# Nanobody mutations against a histidine phosphatase family protein

The target is a histidine phosphatase family protein, and the binder is a nanobody.

Target sequence: MTRIVHLIRHGQSTFNLHYETTGEDPGHIDARLTELGLSQVEEARRRMAEEPVDLVIASPLTRALQTAHGVFGDRDVPVLVTCKHRERLESSCDVGRSPALLGADFPHWSFDHLADPWWHAGELDTRGLPYEPEDVFQERVRHFAEWVDARPETAIAVVGHGTFFRHLTGRWMNNCEVVSVRGPLVGAAETVV

Starting binder sequence: QVQLVESGGGLVQAGGSLRLSCAASGSISSFDDGGWYRQAPGKQRELVATIYFEDFTLYADSVKGRFTISRDNAKNTVYLQMNSLKPEDTAVYYCRHIDFSGAGFYDYWGQGTQVTVSS

Computed backbone of the complex, before any changes:
């Protein structure tokens, strides 16, 4: 049986909204969903309501957790939180929060397995951000794809981020867009028909 | 500085067993994923086994049922129990630690330990 993986980009965040209007980083550490973002999540919940899902894999960035909770929170499906597919650290919103702070906001999930910090912590760029180098990021994308491909579940939902999913699939996704991949994630971006 | 130190390799007769250990030294507090790879002379390095952060394991087909990967997070150590060894298992075995969190993506490799299985 061919596995299906549903990739779901988080709803609009406060960072997305501000950046789209100003072109500047507003300093929104671990940005939350906007009112529009919450509406997008509700629409994605309805779209996914009848789709079989055996496992939800969620990024620990707040916008992704809010999206996973809104889409799947009323379903009896396990949620696995992992930093493996967190957004490429390029902006303030890609800096995360400690497992303790996440646990306070999302008491239904466990964060005890996450390091503190679990986001990229390299050399600071000229903006003072620990910008994630391209080669480091691409290796992380590859490892994530290999891990998912090795899992036994037949229907997986992955709640994550635009730049990460573009490197995984070759496709840019809108907020709360759902892109379904049949077959392996490894090499999905390299297969153009 | 993080260093991976393999131990437990050596010479063994076919049908025998060895247990490889790979301990991380230095300031690393944990690792996310662990693995073992091997390389025979003149061949490409190949995956033997991986153990992921949630303890999900993956094995090469050639070792399934004979080898078992495990980990001890308190010791930052990954193990490979190798049973029913065959001459085809002769190789240098390398451990791998991957850390996705904290100070960047780190993909650490050990120096390797020789395993020789005599017929």
């Amino acid at each position: 049986m061919t596995r299906i993986v549903h990739l779901i980009r988080h709803g609009q965040s406060t960072f997305n909204l501000h950046y789209e209007t100003t072109g500047e980083d507003p300093g929104h550490i671990d940005a939350r969903l906007t009112e529009l973002g919450l509406s997008q999540v509700e629409e994605a919940r309805r779209r996914m309501a009848e789709e079989p899902v055996d496992l939800v894999i969620a990024s620990p960035l707040t916008r992704a957790l809010q999206t996973a909770h809104g889409v799947f929170g009323d379903r009896d499906v396990p949620v696995l939180v992992t930093c493996k597919h967190r957004e490429r650290l390029e902006s303030s919103c890609d800096v995360g929060r400690s497992p303790a702070l996440l646990g306070a906001d999302f008491p239904h999930w466990s964060f005890d397995h996450l390091a503190d910090p679990w986001w990229h912590a390299g050399e600071l760029d000229t903006r003072g951000l620990p910008y994630e180098p391209e080669d480091v990021f691409q290796e992380r994308v590859r490892h994530f794809a290999e891990w998912v491909d090795a899992r036994p579940e037949t229907a997986i939902a992955v709640v994550g981020h635009g730049t990460f999913f573009r490197h995984l699939t070759g496709r840019w996704m809108n907020n709360c867009e759902v892109v379904s991949v049949r077959g392996p994630l490894v090499g999905a971006a390299e297969t153009v028909v | 500085q993080v260093q991976l130190v393999e131990s437990g390799g050596g010479l063994v007769q076919a049908g025998g067993s060895l247990r490889l250990s790979c301990a991380a030294s230095g300031s690393i507090s944990s690792f996310d994923d662990g693995g073992w790879y091997r390389q025979a002379p003149g061949k490409q390095r190949e995956l033997v086994a991986t153990i992921y952060f949630e303890d999900f394991t993956l094995y090469a087909d050639s070792v399934k049922g004979r080898f078992t990967i495990s980990r001890d997070n308190a010791k930052n150590t990954v193990y490979l129990q190798m049973n029913s060894l065959k001459p085809e298992d002769t190789a240098v075995y390398y451990c791998r630690h991957i850390d996705f969190s904290g100070a960047g993506f780190y993909d650490y490799w050990g120096q390797g330990t020789q395993v020789t299985v005599s017929s």

Every structure here is a model, and every reported effect on binding comes from a computed interface score, not an experiment.

## E54->W, F100->Q and S101->Q

Do E54->W in CDR2 and F100->Q with S101->Q in CDR3 give this binder better affinity for the target than the baseline, here the starting design, has? No, poorer affinity is predicted, and the baseline stands. In the baseline, E54 forms a salt bridge with the target's R151 and a hydrogen bond to its W147, while F100 lies against C83, K84, R140 and H143. The swaps remove a negative charge and an aromatic ring, which may be part of the cost. The model can't place the variant reliably, so its contacts don't settle the matter.

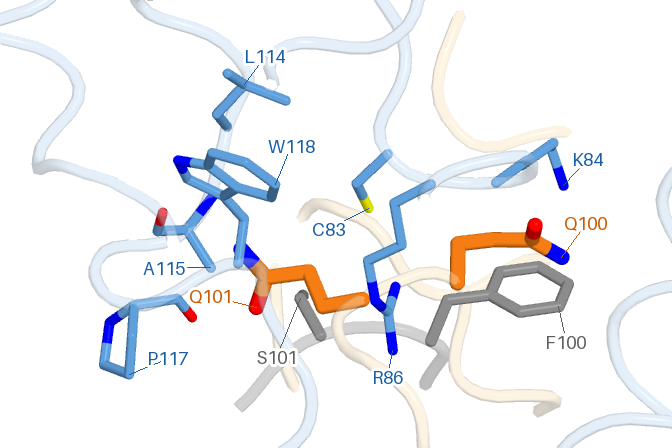
In this close-up of F100->Q and S101->Q, laid onto the earlier design's pose, the old side chains are gray, the new ones orange, and target residues including C83, K84, R86 and W118 blue. Only one of the repeated predictions is pictured each time, with dashes for its possible hydrogen bonds; the text goes by what most predictions agree on, which may be fewer bonds.

## S101->F

Would you be so kind as to tell me whether the S101->F variant binds the target more tightly or more loosely than the baseline does? More loosely, unfortunately, by the model's reckoning, so S101 stays. This CDR3 serine makes only light contact with the target's C83, A115, P117 and W118. Phenylalanine is far larger, and the likely problem is room: a small residue fits here without pushing its neighbors aside. That remains a guess, because the variant has no dependable modelled placement.

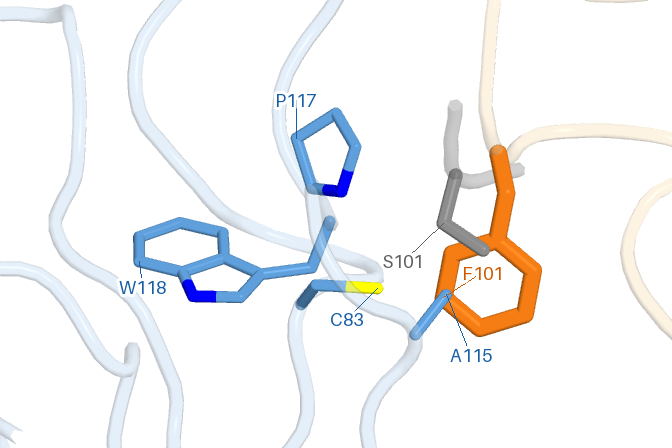
Close-up of S101->F with the target's C83, A115, P117 and W118.

## G102->K

Does the G102->K variant show enhanced affinity over the baseline? No, the predicted affinity is diminished, and G102 is kept. This CDR3 glycine has no side chain, yet it matters through its backbone, which hydrogen-bonds with the backbone of the target's P117 and A121. Lysine brings a long, charged chain to a spot where the binder's backbone runs close to the target, and its bulk may disturb that pairing. Again the variant can't be placed with confidence, so the loss of those bonds is not shown directly.

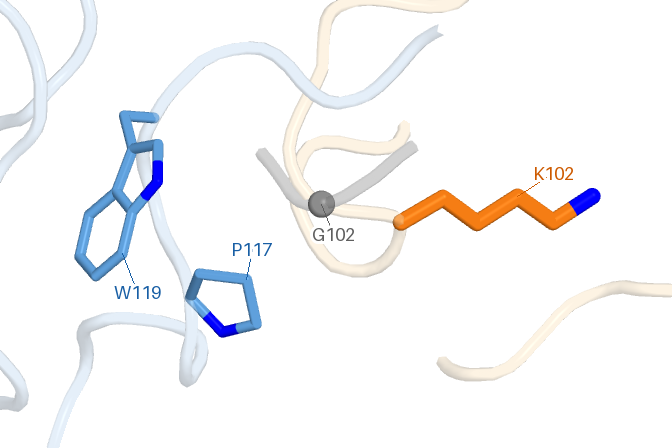
Close-up of G102->K with the target's P117 and W119.

## F56->T

Verdict on F56->T? Beneficial, the model predicts, and T56 joins the baseline. In CDR2, F56 rests against the target's A150, R151 and P152. T56 keeps the contact with A150 and adds a hydrogen bond to R151, while giving up P152. A small polar side chain plausibly suits this spot because it can bond to the arginine without needing much space. The gain comes despite some lost contacts elsewhere, including F53 with H113 and F100 with K84.

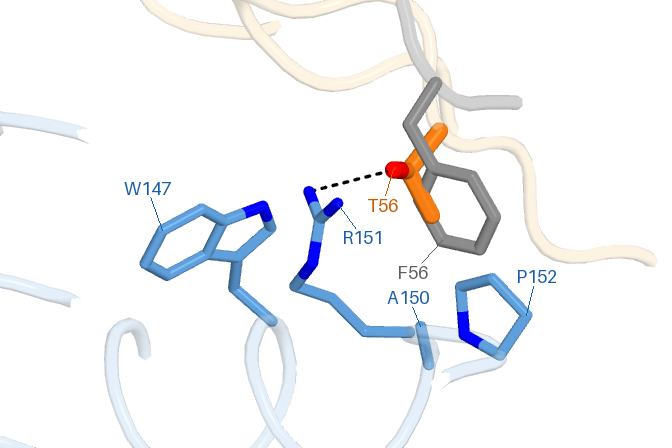
Close-up of F56->T with the target's W147, A150, R151 and P152.

## Y52->F and E54->D

Do Y52->F and E54->D, both in CDR2, give this binder better affinity for the target than the baseline has? Yes, better affinity is predicted, and both mutations are carried forward. Y52 touches only the target's W147, whereas F52 also reaches H143 and E146. D54 keeps everything E54 had: the hydrogen bond to W147, the contact with its ring and the salt bridge with R151. The broader contact at position 52 may help, but the two mutations arrive together, so neither can claim the gain.

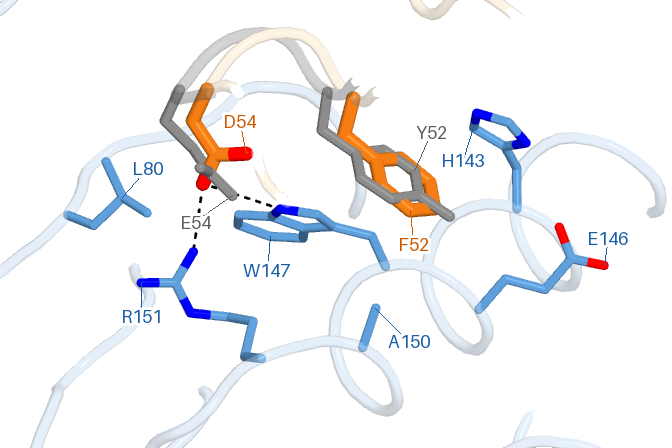
Close-up of Y52->F and E54->D with the target's L80, H143, E146, W147, A150 and R151.

## L58->N, G102->T and A103->S

Would you be so kind as to tell me whether the variant with L58->N in CDR2 and G102->T and A103->S in CDR3 binds the target more tightly or more loosely than the baseline does? More loosely, according to the prediction, so none of the three is kept. Locally, things look respectable: N58 hydrogen-bonds to the backbone of the target's A150, and T102 gains contact with P117 and W118. Elsewhere, the binder's R96 loses its salt bridge with the target's E139, and F100 loses its backbone hydrogen bond to R86. Those polar losses may outweigh the local gains, though the trial can't say which mutation causes them.

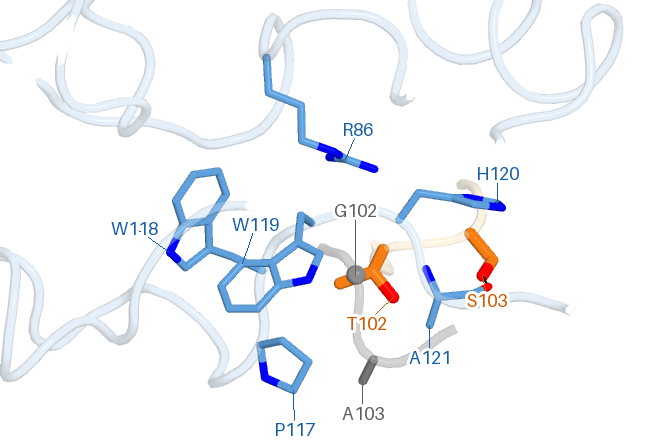
Close-up of G102->T and A103->S with target residues including R86, P117, W118, W119 and A121.

## F53->D, F100->N and S101->L

Does the variant with F53->D in CDR2 and F100->N and S101->L in CDR3 show enhanced affinity over the baseline? No, predicted affinity is diminished, and the baseline is unchanged. D53 gains a salt bridge with the target's K84 but gives up F53's contact with W147. N100 only grazes residues that F100 pressed against, among them R140 and H143, and its backbone bond to R86 is gone. L101 adds nothing firm. Losing two aromatic side chains probably costs more than one new charge pair returns, though the three effects can't be separated.

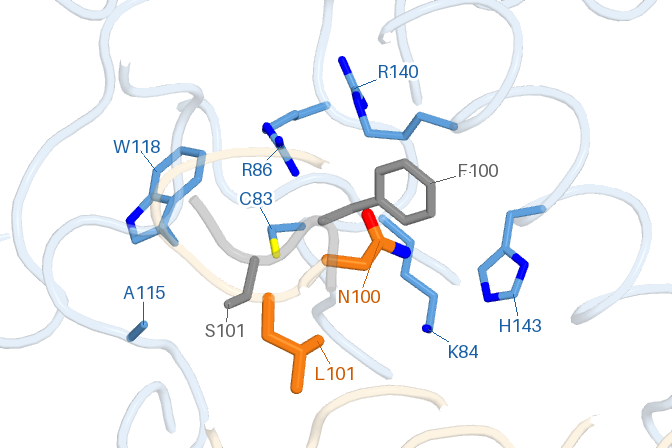
Close-up of F100->N and S101->L with target residues including C83, R86, W118, R140 and H143.

## A103->S, G104->D and F105->V

Verdict on the CDR3 trio A103->S, G104->D and F105->V? Beneficial, on the computed ranking, and all three enter the baseline. S103 still makes only light contact, now with the target's H120, A121 and G122. D104 gains a hydrogen bond to H120 and contact with P133, where G104 barely met A121. V105 gives up F105's contact with V136, but the neighboring Y106 now covers both V136 and E139. The new polar side chain at 104 may contribute, yet the trio is tested only as a set.

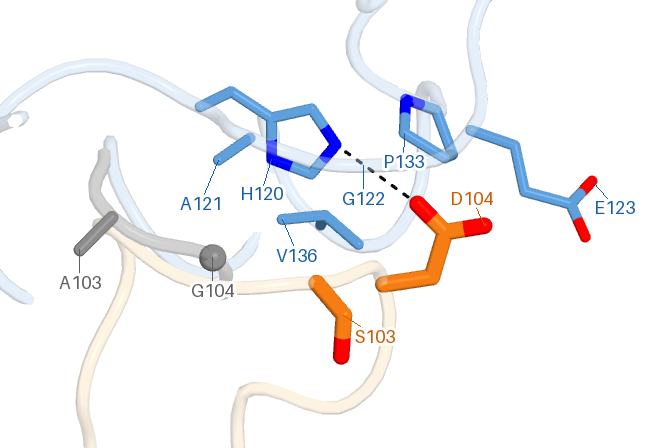
Close-up of G104->D and A103->S, with the old binder laid onto the new pose, beside target residues including H120, A121, G122 and P133.

## F53->Q and S101->N

Do F53->Q in CDR2 and S101->N in CDR3 give this binder better affinity for the target than the baseline has? No, far poorer affinity is predicted, and both residues revert. F53 lies against the target's T82, K84 and W147, while Q53 merely brushes H113. N101 loses the firmer contact S101 had with W118, and D104 drops its contacts with H120 and P133. Glutamine has no aromatic ring to set against W147, a plausible part of the large loss, but N101 may share the blame.

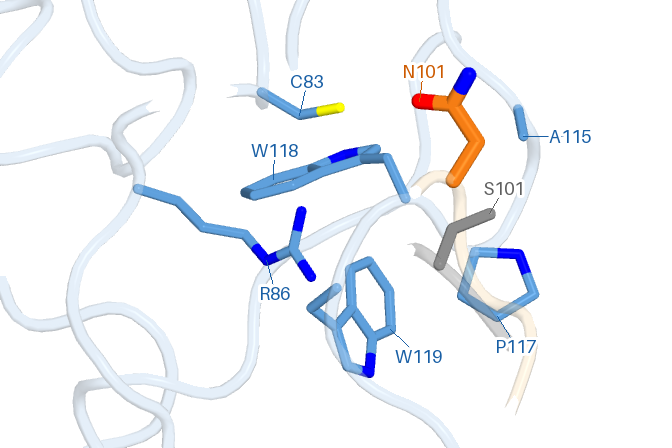
Close-up of S101->N with target residues including C83, A115, P117 and W118.

## S29->I, T57->M and Y106->Q

Would you be so kind as to tell me whether the variant with S29->I in CDR1, T57->M in CDR2 and Y106->Q in CDR3 binds the target more tightly or more loosely than the baseline does? Far more loosely, the model predicts, and the baseline stays put. S29 and T57 have little contact to lose. Y106, however, covers the target's V136 and E139, and Q106 holds neither. CDR3 also loses the backbone pairing of G102 with A121 and the D104 bond to H120. Losing the tyrosine's ring is the likeliest cause, though the trial doesn't isolate it.

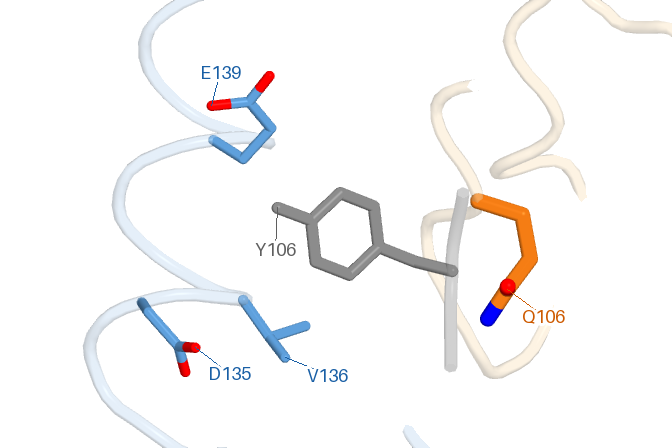
Close-up of Y106->Q with the target's D135, V136 and E139.

## F52->W

Does the F52->W variant show enhanced affinity over the baseline? Yes, enhanced affinity is predicted, and W52 is carried forward. In CDR2, F52 sits against the target's E146 and W147, and W52 keeps both while reaching A150. The larger aromatic surface is a reasonable explanation, since this is the only mutation. CDR3 rearranges too: D104 trades its bond to H120 for a backbone pairing with A121, and R96 loses its salt bridge with E139. The improvement comes in spite of that last loss.

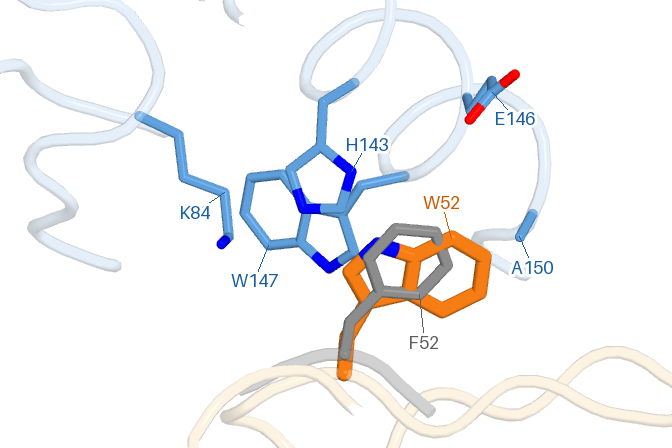
Close-up of F52->W with the target's K84, H143, E146, W147 and A150.

## W52->Y, I98->T and D104->G

Verdict on W52->Y in CDR2 with I98->T and D104->G in CDR3? Strongly detrimental, the prediction says, so all three are dropped. Y52 keeps the target's W147 but loses E146 and A150. T98 no longer touches H143, which I98 did, and G104 loses both the backbone pairing with A121 and the contact with G122. A smaller ring, a less greasy side chain and a missing acid all reduce contact, and the combined design can't rank their shares.

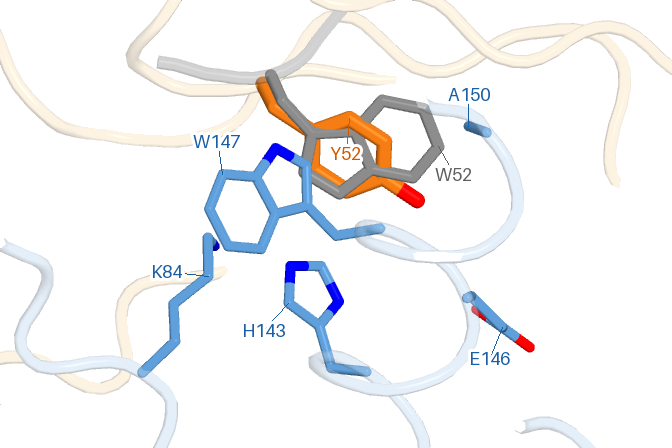
Close-up of W52->Y with the target's K84, H143, E146, W147 and A150.

## T56->W

Does T56->W give this binder better affinity for the target than the baseline has? No, much poorer affinity is predicted, and T56 remains. This CDR2 threonine touches the target's W147, A150 and R151 and hydrogen-bonds to R151. W56 swaps all of that for P152 alone. Tryptophan is probably too bulky for the space threonine fills. The disturbance spreads as well, with D33 in CDR1 losing its contacts with H143 and W52 losing E146.

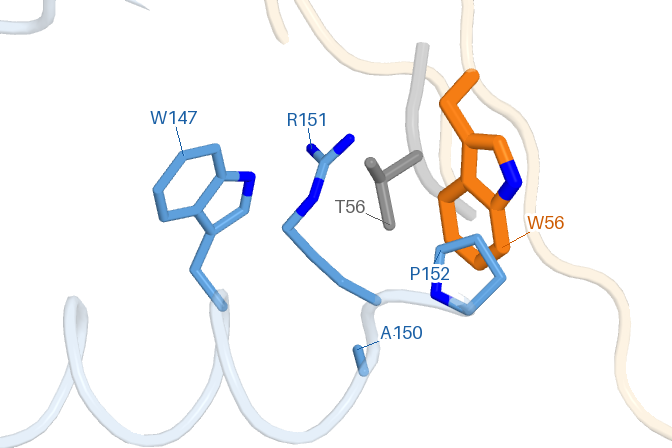
Close-up of T56->W with the target's W147, A150, R151 and P152.

## D54->A

Would you be so kind as to tell me whether the D54->A variant binds the target more tightly or more loosely than the baseline does? Far more loosely, in the model's estimate, so D54 stays. This CDR2 aspartate makes a salt bridge with the target's R151 and a hydrogen bond to W147. A54 retains only a backbone hydrogen bond to R151 and a contact with L80. Alanine has no charge to offer the arginine, which likely explains much of the loss. The whole binder also shifts in the model, and D104 loses its contacts with A121 and G122.

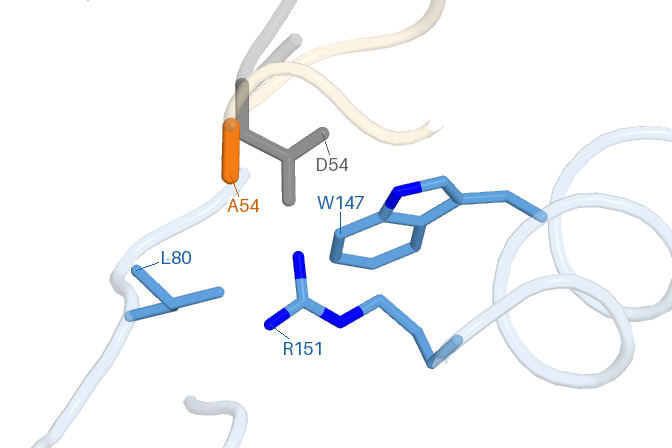
Close-up of D54->A with the target's L80, W147 and R151.

## G102->I

Does the G102->I variant show enhanced affinity over the baseline? No, predicted affinity is diminished, and the glycine is retained. G102 now pairs backbone to backbone with the target's W119, and I102 loses that, merely grazing A121. D104 regains its bond to H120 and contact with P133, but gives up A121 and G122, and F100 loses V136. A branched, bulky side chain probably crowds the close backbone approach that glycine allows.

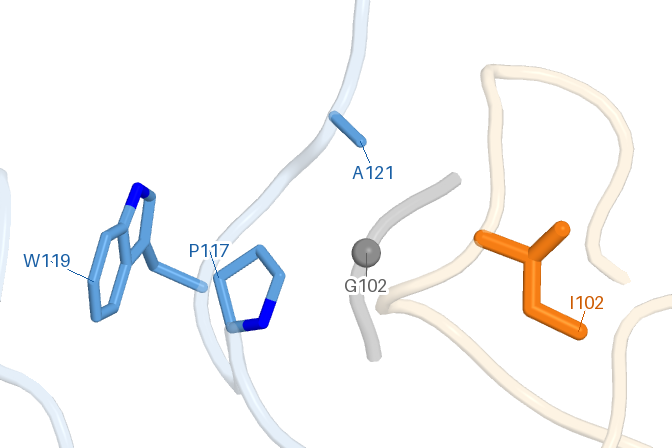
Close-up of G102->I with the target's P117, W119 and A121.

## G102->S, D104->G and Y106->T

Verdict on the CDR3 set G102->S, D104->G and Y106->T? Detrimental, by prediction, and the baseline holds. S102 actually does well locally, with backbone hydrogen bonds to the target's H120 and A121. But G104 loses D104's contacts with A121 and G122, and T106 loses Y106's contact with V136 and E139. The binder shifts, and D33 lets go of H143. Losing the tyrosine's ring may matter most, but the set leaves that open.

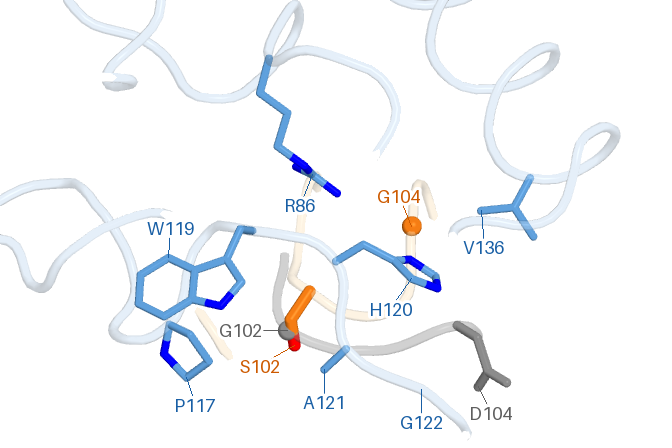
Close-up of G102->S and D104->G with target residues including P117, W119, H120, A121 and G122.

## F100->M

Does F100->M give this binder better affinity for the target than the baseline has? No, far poorer affinity is predicted, and F100 stays. M100 keeps the backbone hydrogen bond to the target's R86 and the contacts with R140 and H143, but loses V136 and E139. Nearby, S101 lets go of W118, and G102 and D104 lose their backbone pairings. Methionine is greasy but not aromatic, so the flat ring itself seems to matter here.

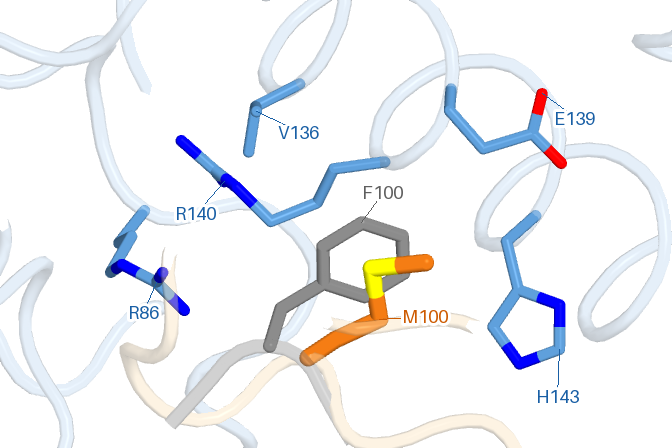
Close-up of F100->M with the target's R86, V136, E139, R140 and H143.

## The best design and what this target wants

The best predicted design is the baseline left standing after F100->M, carrying Y52->W, E54->D, F56->T, A103->S, G104->D and F105->V relative to the start. It is predicted to bind far better than the starting design.

Final binder sequence: QVQLVESGGGLVQAGGSLRLSCAASGSISSFDDGGWYRQAPGKQRELVATIWFDDTTLYADSVKGRFTISRDNAKNTVYLQMNSLKPEDTAVYYCRHIDFSGSDVYDYWGQGTQVTVSS

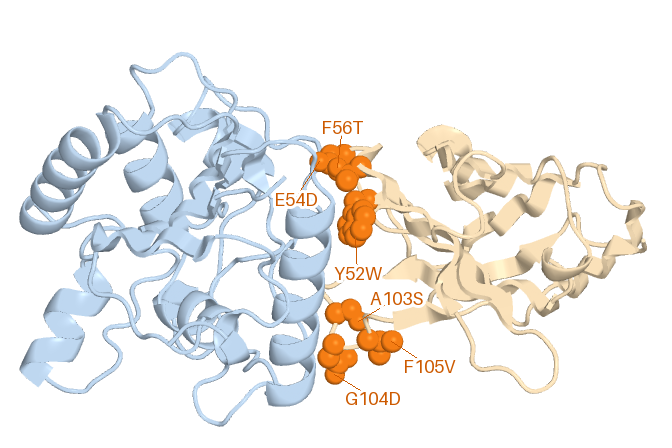
The whole final complex, with the target pale blue, the binder pale orange, and the side chains that differ from the start shown as orange spheres.

In CDR2, the predictions favor a large aromatic residue at 52, with tryptophan best, against the target's E146, W147 and A150. Position 54 wants an acid for R151: removing the charge from D54 alone is very costly. Position 56 wants something small and polar, since threonine outranks both phenylalanine and tryptophan. Phenylalanine at 53 looks worth keeping near K84 and W147, although its polar replacements were tried only alongside other mutations.

In CDR3, position 100 favors phenylalanine; even methionine falls well short. Position 101 favors serine, with phenylalanine losing on its own and glutamine, leucine and asparagine losing in company. Position 102 favors glycine, as lysine and isoleucine each lose alone. Tyrosine at 106, aspartate at 104 and isoleucine at 98 appear helpful, but no trial isolates them.

What to avoid, then, is bulk at 56, 101 and 102, loss of the acid at 54, and loss of the aromatic rings at 52 and 100. A new local contact is no guarantee either: several variants gain one and are still predicted to bind worse, often as contacts elsewhere in the interface disappear.